Engineer: The surface this antibody Fv covers combines strands, neighbouring helices and loop residues of Fe2+ transport system protein A from Bifidobacterium.

The target is: MDTTPPAGPGTATPTRGPRTLAGCRAGDTVIVDGIDLDERHRFRLMELGLRAGVVIRVVQRSGFGGRVVARGPERIALDGGTARAIRVRISDDTEETTR

The starting binder is: VH: EVQLVESGGGLVQPGGSLRLSCAASGFTFSNYYMNWVRQAPGKGLEWVGEIEVEEEGYTTHYAESVKGRFTISRDDSKNSLYLQMNSLKTEDTAVYYCARGPDVNLPHFERNADKMPWGQGTTVTVSS VL: DIVMTQTPLSLSVTPGQPASISCKSSQSLLDWDGAAFLNWVLQKPGQSPQRLIYEASNRDSGVPDRFSGSGSGTDFTLKISRVEAEDVGVYYCMQTLGDLTFGQGTKLEIK

Co-folded model of the target and the binder:
Amino acid sequence: MDTTPPAGPGTATPTRGPRTLAGCRAGDTVIVDGIDLDERHRFRLMELGLRAGVVIRVVQRSGFGGRVVARGPERIALDGGTARAIRVRISDDTEETTR
Amino acid sequence: EVQLVESGGGLVQPGGSLRLSCAASGFTFSNYYMNWVRQAPGKGLEWVGEIEVEEEGYTTHYAESVKGRFTISRDDSKNSLYLQMNSLKTEDTAVYYCARGPDVNLPHFERNADKMPWGQGTTVTVSS
Amino acid sequence: DIVMTQTPLSLSVTPGQPASISCKSSQSLLDWDGAAFLNWVLQKPGQSPQRLIYEASNRDSGVPDRFSGSGSGTDFTLKISRVEAEDVGVYYCMQTLGDLTFGQGTKLEIK
């Protein structure tokens, strides 16, 4: 009887990279998955171009978990509370950047 | 009532080490970013570093003047913040404050209005 | 690091007169919602620091309305419309856009 776990499956590896923008580092490129804010604030962020499927780059870290991001030519400074409300997905290549 | 109480300050020689503690009470410590700020005698405030929360991996950030020598840690089960100071220099002589950052679960507008209490400070003197 | 430059570094004010403190940052501190990542902190003699103003212009609870903050982008001002004896201490601007940095401080005294 084979007691060795199958290769690949069954490992409880957490998602690579951060789950929200507040966990991203300068230099990261991420895809917005969604915005967990009330409708008023979600709408304002969408007017700035932050909606599901949009690619953004983290330019720098702000204090208290905030982030400055770039979408095309626009820079957007996000406080930590807003950054934690923006769900993201990172490709494998973007997670090799330290810090 | 929110309280932050620093301890562990004292006299130490250059090149020595010291560990500061900050005991927190009256709030859900694990929800808050925490900071160390220092003030040299007769000088202004200088940020030392920040530690984030568990779901962000307890990531730490430091001022350039202390990077590589100081380490911030926290123990959420003990409501405690720590500052390990190694390779101390006379320039590190200061009153060290812990300061509560924001609650990571509050919305943007409410988070910015949340109070940022400071402890009473603990004095570190680095002198021959 | 974002450099914060305060002027003046010292003020001596007759009670009842206004005071004004300037803070300039080396880069814009505005967030997405139009608020600035700028705070004012007061350290009264013998006390720990305490925040007075957040987001450039909002008073913390308990702060008298004679204190007002203004400014946007890189230029910020703290004003005290009528200085009182209890207002003595050192005032710092502090930014939270990057790693936290403080201005040099402005010592306010009563003459």
């Amino acid at each position: 009887m084979d007691t060795t776990p199958p290769a690949g499956p069954g490992t409880a590896t957490p998602t690579r990279g951060p789950r929200t923008l507040a966990g991203c580092r300068a230099g990261d490129t991420v895809i917005v998955d969604g915005i967990d804010l009330d409708e008023r604030h979600r709408f304002r962020l969408m007017e700035l171009g932050l909606r599901a499927g949009v690619v953004i780059r983290v330019v720098q870290r702000s204090g208290f978990g905030g982030r400055v991001v770039a979408r095309g030519p626009e820079r957007i400074a996000l406080d930590g509370g807003t950054a934690r409300a923006i769900r993201v997905r990172i490709s494998d290549d973007t997670e090799e950047t330290t810090r | 009532e929110v309280q932050l109480v620093e301890s562990g300050g004292g006299l130490v020689q250059p090149g020595g080490s010291l560990r500061l503690s900050c005991a927190a009470s009256g709030f859900t410590f694990s929800n808050y970013y925490m900071n160390w700020v220092r003030q040299a005698p007769g000088k202004g405030l200088e940020w030392v570093g920040e530690i984030e929360v568990e779901e962000e991996g307890y990531t730490t950030h430091y001022a350039e003047s202390v990077k590589g020598r100081f380490t911030i840690s926290r123990d959420d089960s003990k409501n405690s913040l720590y500052l390990q100071m190694n390779s101390l220099k006379t320039e590190d002589t200061a009153v060290y404050y812990c300061a509560r950052g924001p609650d990571v679960n509050l919305p943007h507008f409410e988070r910015n209005a949340d109070k940022m209490p400071w402890g009473q400070g603990t004095t570190v003197t680095v002198s021959s | 690091d974002i450099v914060m430059t305060q002027t003046p570094l010292s003020l001596s004010v007759t009670p009842g007169q206004p005071a004004s403190i300037s803070c300039k940052s080396s880069q814009s501190l505005l967030d997405w919602d139009g608020a600035a990542f700028l705070n004012w902190v007061l350290q009264k003699p013998g006390q720990s620091p305490q925040r007075l103003i957040y987001e450039a212009s909002n008073r913390d609870s308990g702060v008298p309305d004679r204190f007002s903050g203004s400014g946007s982008g890189t230029d910020f001002t703290l004003k005290i419309s009528r200085v009182e004896a209890e207002d003595v201490g050192v005032y710092y601007c502090m930014q939270t856009l990057g790693d936290l940095t403080f201005g040099q401080g402005t010592k306010l005294e009563i003459k």

HC and LC mark the binder's heavy and light chains, each numbered sequentially. How do they sit on the target?

Analyst: Every structure and outcome here is computed rather than measured. HC Tyr33, HC Pro102, HC Met116, LC Thr96 and LC Leu100 gather around target Phe64. LC Trp32 lies against the target helix carrying His41, Arg44, Leu45 and Leu48, while acidic binder residues pair with target Arg44, Arg61 and Arg84. This design is our baseline until a variant outranks it.

Engineer: What happens to binding with valine in place of HC Tyr33?

Analyst: Binding is predicted to deteriorate. The tyrosine in CDR-H1 rests against target Phe64 and Gly65, whereas valine only grazes Phe64 and Arg84. It is probably too short to replace the ring, and a new salt bridge from HC Glu52 to target Arg84 does not compensate.

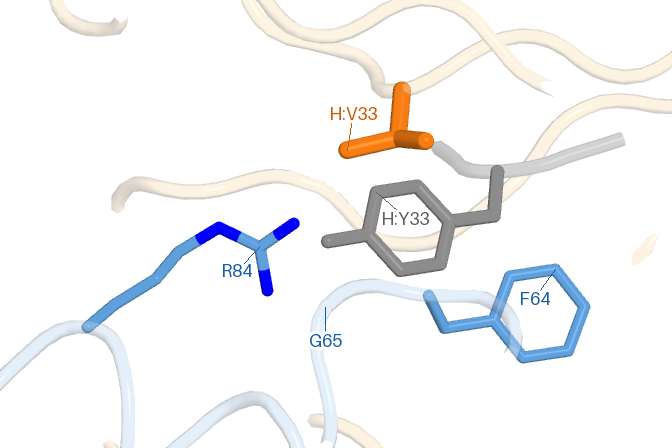
Valine (orange) in place of HC Tyr33 (gray), with target Phe64, Gly65 and Arg84 in blue. These views use one predicted model apiece and draw its polar contacts as dashes; the text follows the consensus of the predictions, so the two can differ.

Engineer: How does tyrosine in place of LC Leu30 affect the favourability of binding?

Analyst: It is essentially unaffected in the prediction. This CDR-L1 leucine only brushes target Ala77, and tyrosine finds no lasting contact, so there seems little to lose.

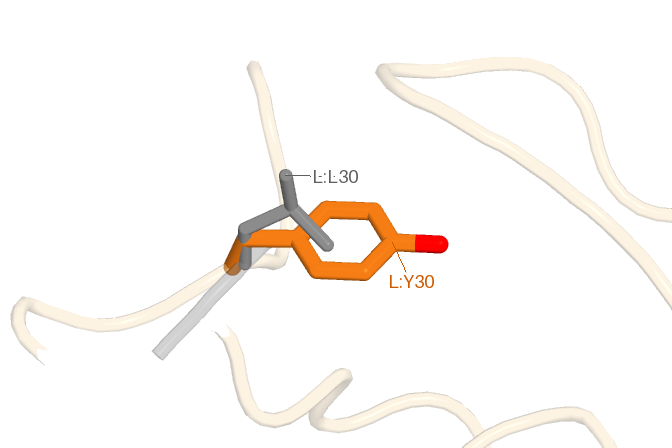
Tyrosine in place of LC Leu30, with the old binder overlaid on the new pose and no target residue near enough to draw.

Engineer: Is phenylalanine in place of LC Leu30 predicted to improve on the baseline?

Analyst: No, they are roughly equal. Phenylalanine skims target Ala77 just as leucine does. Contacts appear elsewhere, including a salt bridge from HC Glu52 to target Arg67, without a clear benefit. Leucine stays.

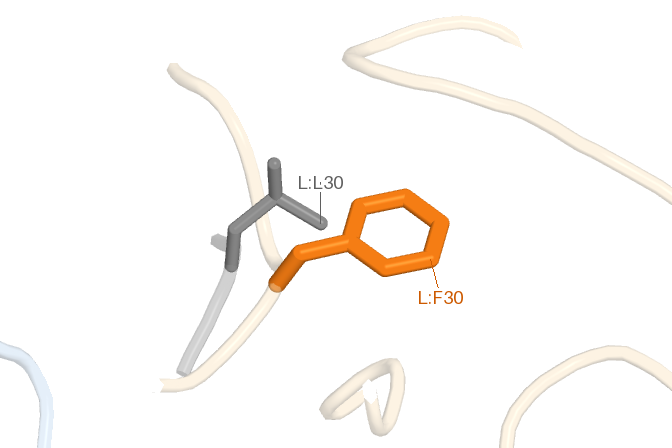
Phenylalanine in place of LC Leu30, with no target residue near enough to draw.

Engineer: What happens when the binder carries serine in place of LC Leu97?

Analyst: Predicted binding stays level. Serine gives up the packing against target Val68 but keeps the backbone hydrogen bond to target Ser62. The main chain may matter more than the side chain at this CDR-L3 position.

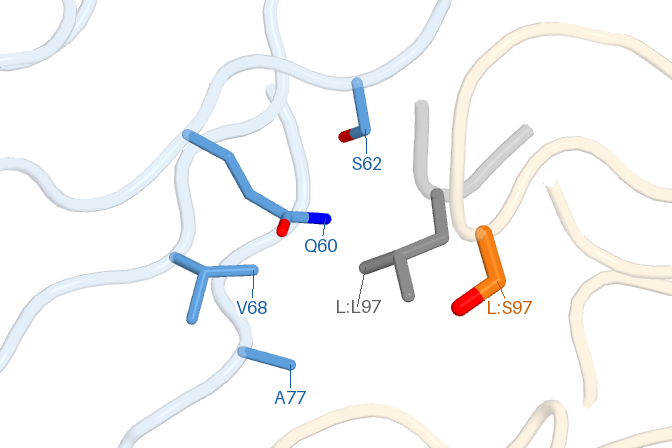
Serine in place of LC Leu97, with target Gln60, Ser62, Val68 and Ala77.

Engineer: How does the favourability of binding respond to tyrosine in place of HC Arg111?

Analyst: It is predicted to go up, and this becomes the baseline. The CDR-H3 arginine hardly meets target Gly80 and Gly81. Tyrosine settles against both and hydrogen-bonds to the backbone of target Phe64. Glycines leave the main chain accessible, which plausibly suits a flat ring. Elsewhere, HC Glu52 gains a salt bridge to target Arg67, while LC Trp32 loses its hydrogen bond to target Asp79.

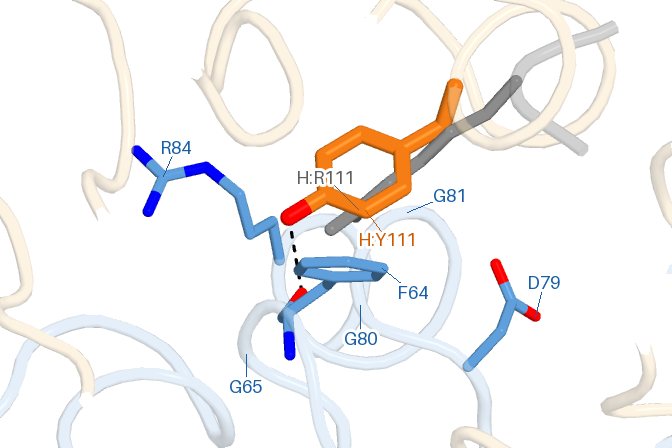
Tyrosine in place of HC Arg111, with target Phe64, Gly80, Gly81 and their neighbours.

Engineer: Is leucine in place of HC Pro102 predicted to be an improvement?

Analyst: No, a large step backward. Proline sits against target Phe64, but the leucine variant cannot be placed reliably, so its contacts offer no explanation. Proline's rigidity may help shape CDR-H3.

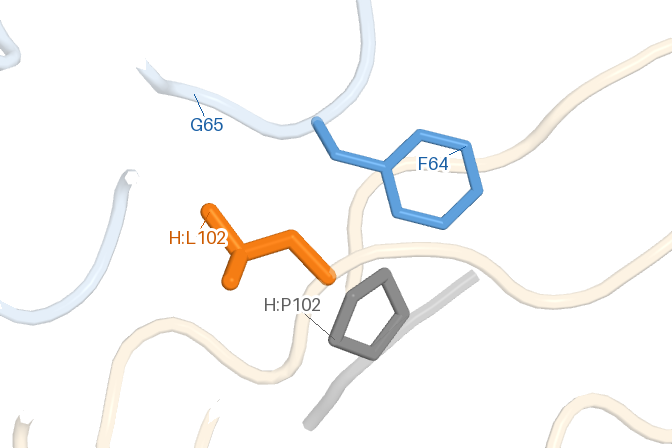
Leucine in place of HC Pro102, with target Phe64 and Gly65.

Engineer: What happens to binding with tyrosine in place of HC Pro102?

Analyst: It is predicted to deteriorate sharply. Tyrosine still meets target Phe64 and adds contacts with Gly80, Gly81 and Arg84. However, HC Tyr111 loses its hydrogen bond to target Phe64 and its packing against Gly80. Both replacements suggest that this spot needs proline's compact shape more than additional contacts.

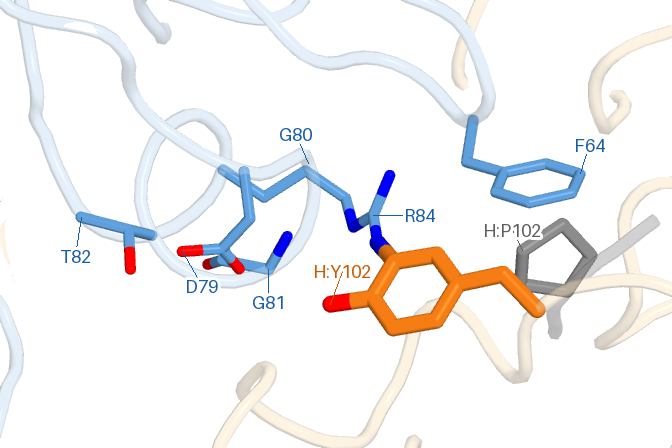
Tyrosine in place of HC Pro102, with target Phe64, Gly80, Gly81, Arg84 and their neighbours.

Engineer: How is the favourability of binding affected by lysine in place of HC Glu52?

Analyst: It goes down steeply in the prediction. The CDR-H2 glutamate pairs with target Arg67, and lysine puts a positive charge beside that arginine. Repulsion is the likely cause, and the salt bridge from HC Glu50 to target Arg61 disappears too.

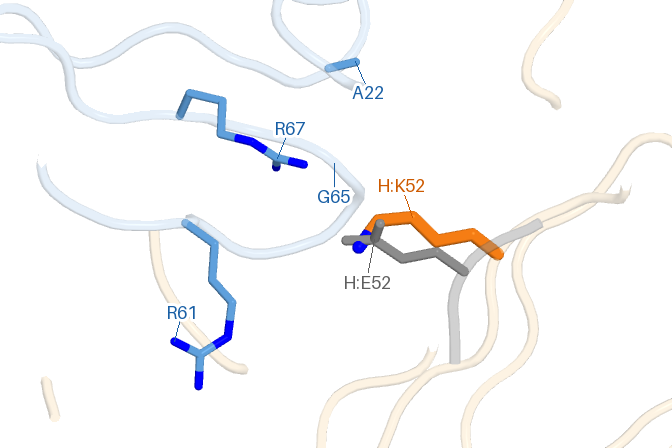
Lysine in place of HC Glu52, with target Ala22, Arg61, Gly65 and Arg67.

Engineer: Is threonine in place of HC Glu50 expected to beat the baseline?

Analyst: No, they rank about equally. Glutamate pairs with target Arg61 and hydrogen-bonds to the backbone of target Phe64, while threonine holds no consistent contact. Backbone bonds from LC Thr96 and LC Gly98 to target Gly63 also go. The contacts do not explain why these losses are tolerated.

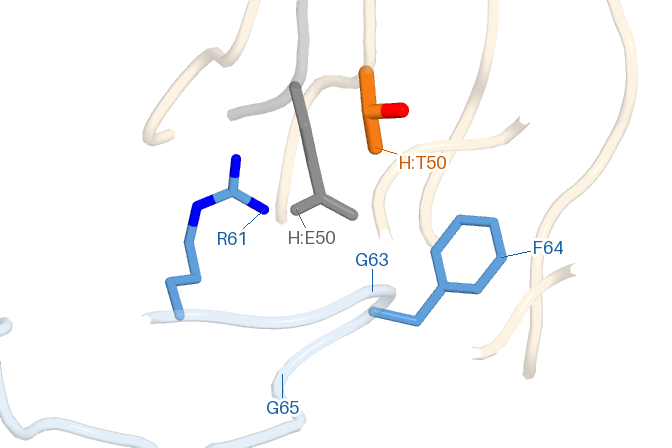
Threonine in place of HC Glu50, with target Arg61, Gly63, Phe64 and Gly65.

Engineer: What happens with methionine in place of HC Tyr111?

Analyst: Modelled binding deteriorates. Methionine lies against target Phe64 and Gly80, but lacks tyrosine's contact with Gly81 and its hydrogen bond to the Phe64 backbone. A ring bearing a hydrogen-bond donor seems to fit better than a flexible, nonpolar chain.

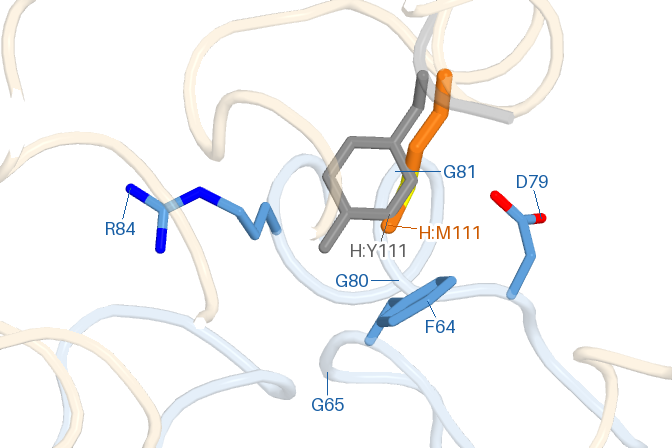
Methionine in place of HC Tyr111, with target Phe64, Gly80, Gly81 and their neighbours.

Engineer: How does asparagine in place of LC Asp31 affect the favourability of binding?

Analyst: It is predicted to rise, so this mutation joins HC Tyr111 in the baseline. The CDR-L1 aspartate sits close to another negative charge, target Asp79. Asparagine is similar in size but neutral, and it nestles against Asp79, hydrogen-bonding to both its side chain and backbone. That probably turns repulsion into attraction. LC Trp32 also regains its bond to the same residue.

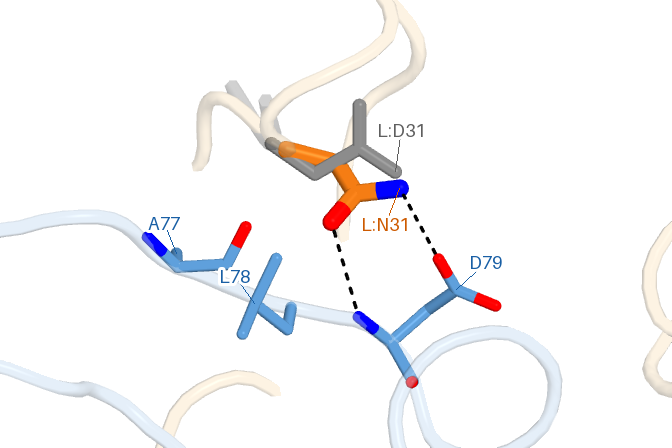
Asparagine in place of LC Asp31, with target Ala77, Leu78 and Asp79.

Engineer: Is serine in place of HC Glu55 a predicted improvement?

Analyst: No, it is roughly equal. The salt bridge to target Arg84 gives way to a glancing contact. HC Glu56 still pairs with that arginine, which may cushion the loss.

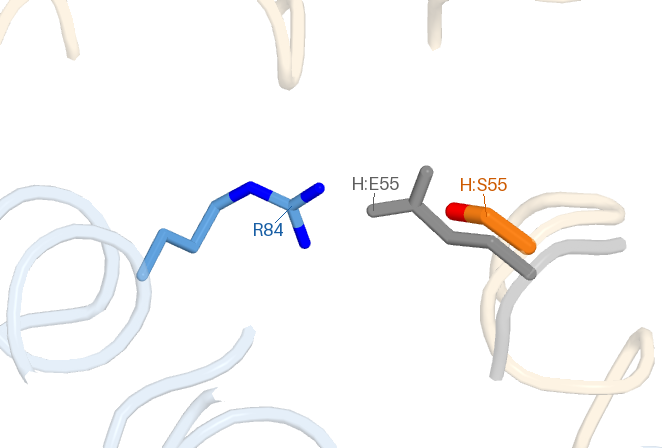
Serine in place of HC Glu55, with target Arg84.

Engineer: What happens to binding with tryptophan in place of HC Tyr111?

Analyst: It is expected to stay level. Tryptophan reproduces the hydrogen bond to the target's Phe64 backbone and the packing against Gly80, Gly81 and Arg84. Either aromatic donor appears to serve, and the baseline keeps tyrosine.

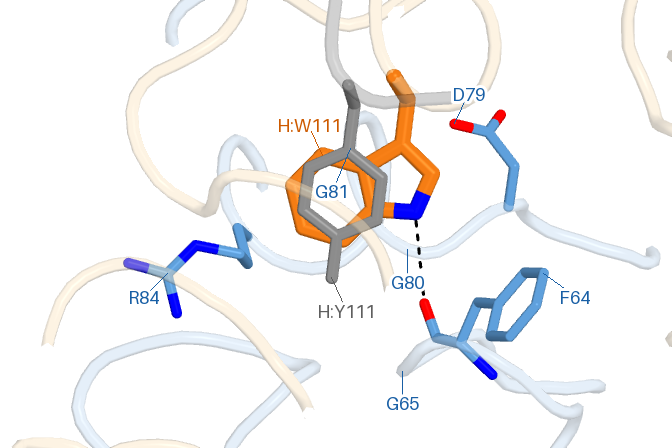
Tryptophan in place of HC Tyr111, with target Phe64, Gly80, Gly81, Arg84 and their neighbours.

Engineer: How does the favourability of binding change with glutamine in place of LC Gly98?

Analyst: It is computed to fall. Glycine makes a main-chain hydrogen bond with target Gly63, whereas glutamine only skirts target Gln60, Ser62 and Gly63. Glycine may permit a CDR-L3 shape that glutamine disfavours. HC Glu55 and HC Glu56 also lose their salt bridges to target Arg84.

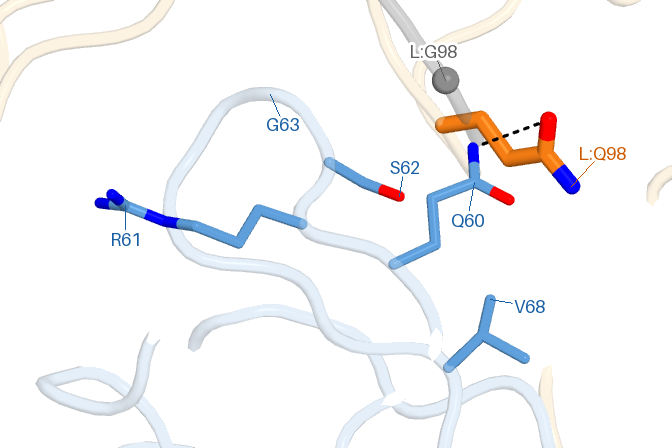
Glutamine in place of LC Gly98, with target Gln60, Arg61, Ser62, Gly63 and Val68.

Engineer: Is tyrosine in place of LC Phe37 predicted to improve on the baseline?

Analyst: No, a step backward. Phenylalanine in CDR-L1 covers target Ala77 and Asp79, and tyrosine retains only Asp79. Among other shifts, HC His108 trades packing against target Leu37 and Gly81 for a hydrogen bond to Asp79, and HC Glu55 loses its salt bridge. The added hydroxyl may unsettle the fit.

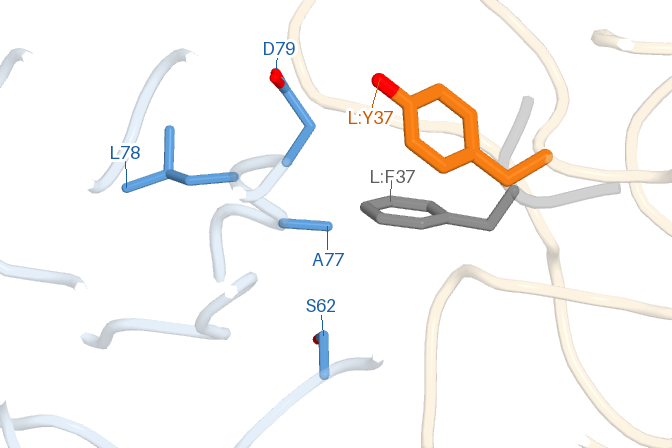
Tyrosine in place of LC Phe37, with target Ser62, Ala77, Leu78 and Asp79.

Engineer: What happens when the binder carries arginine in place of HC Tyr33?

Analyst: Predicted binding weakens. In this baseline, tyrosine lies against target Phe64 and Gly65 and hydrogen-bonds to Arg84. Arginine makes only faint contact with target Ala22, Phe64 and Gly65, and hydrogen bonds from other binder residues to target Ser62, Gly63 and Phe64 are lost. As with valine, the missing ring probably matters.

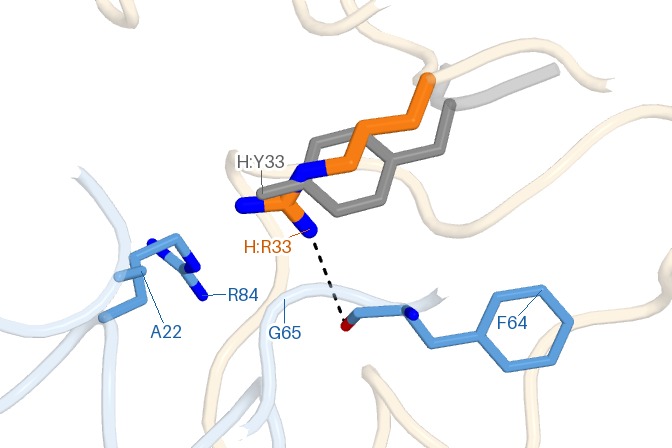
Arginine in place of HC Tyr33, with target Ala22, Phe64, Gly65 and Arg84.

Engineer: How is the favourability of binding affected by serine in place of LC Ala35?

Analyst: It goes up in the prediction, and the mutation enters the baseline. Neither residue at this CDR-L1 position keeps in contact with the target, so the contacts leave the gain unexplained. An effect on the loop's own shape is possible.

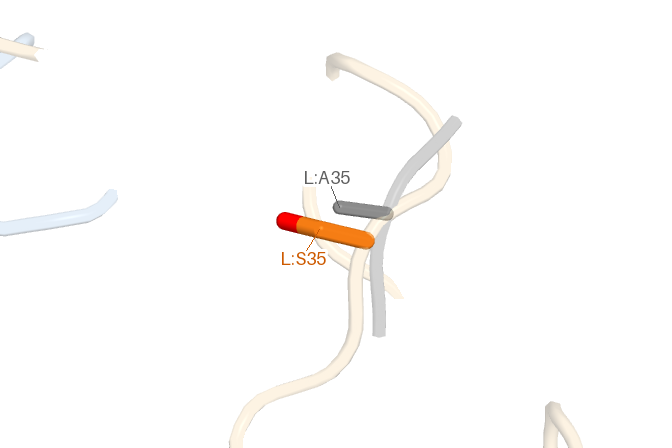
Serine in place of LC Ala35, with no target residue near enough to draw.

Engineer: Is aspartate in place of HC Glu55 expected to be an improvement?

Analyst: No, it is about equal. The shorter acid keeps the salt bridge to target Arg84. New contacts elsewhere, including LC Met94 against target Phe64, bring no clear advantage. With serine also tolerated, this position looks permissive, and glutamate stays.

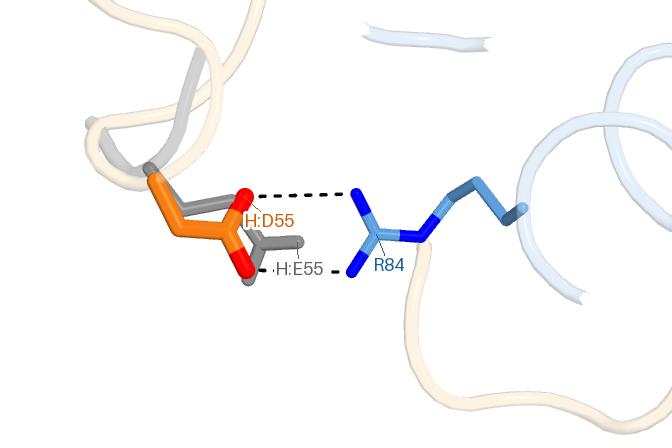
Aspartate in place of HC Glu55, with target Arg84.

Engineer: Which design ranks best overall?

Analyst: The one with tyrosine in place of HC Arg111, asparagine in place of LC Asp31 and serine in place of LC Ala35. It ranks far above the start, and its interface is predicted with confidence.

Its sequence is: VH: EVQLVESGGGLVQPGGSLRLSCAASGFTFSNYYMNWVRQAPGKGLEWVGEIEVEEEGYTTHYAESVKGRFTISRDDSKNSLYLQMNSLKTEDTAVYYCARGPDVNLPHFEYNADKMPWGQGTTVTVSS VL: DIVMTQTPLSLSVTPGQPASISCKSSQSLLNWDGSAFLNWVLQKPGQSPQRLIYEASNRDSGVPDRFSGSGSGTDFTLKISRVEAEDVGVYYCMQTLGDLTFGQGTKLEIK

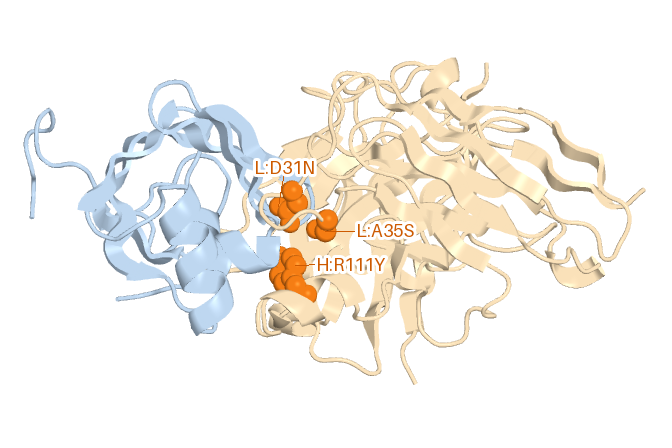
The whole final complex, with the target pale blue, the binder pale orange and the side chains that differ from the start as orange spheres.

Engineer: What does this target want from a binder?

Analyst: The predictions favour surrounding target Phe64 with a ring at HC 33 and a compact proline at HC 102. At HC 111, they favour tyrosine or tryptophan, which cover target Gly80 and Gly81 while donating a hydrogen bond to the Phe64 backbone. Near target Asp79, they prefer a neutral amide at LC 31 and phenylalanine at LC 37. They also favour an acid at HC 52 near target Arg67, glycine at LC 98 against target Gly63 and, for unclear reasons, serine at LC 35. LC Trp32 makes broad contact with the target's helices, though no variant tests it.

LC 30, LC 97, HC 50 and HC 55 tolerate the replacements tried, without gain. The predictions argue against like charges beside target Arg67 or Asp79, losing the rings at HC 33 or HC 111, and adding bulk at HC 102, LC 37 or LC 98, even when new contacts come with it.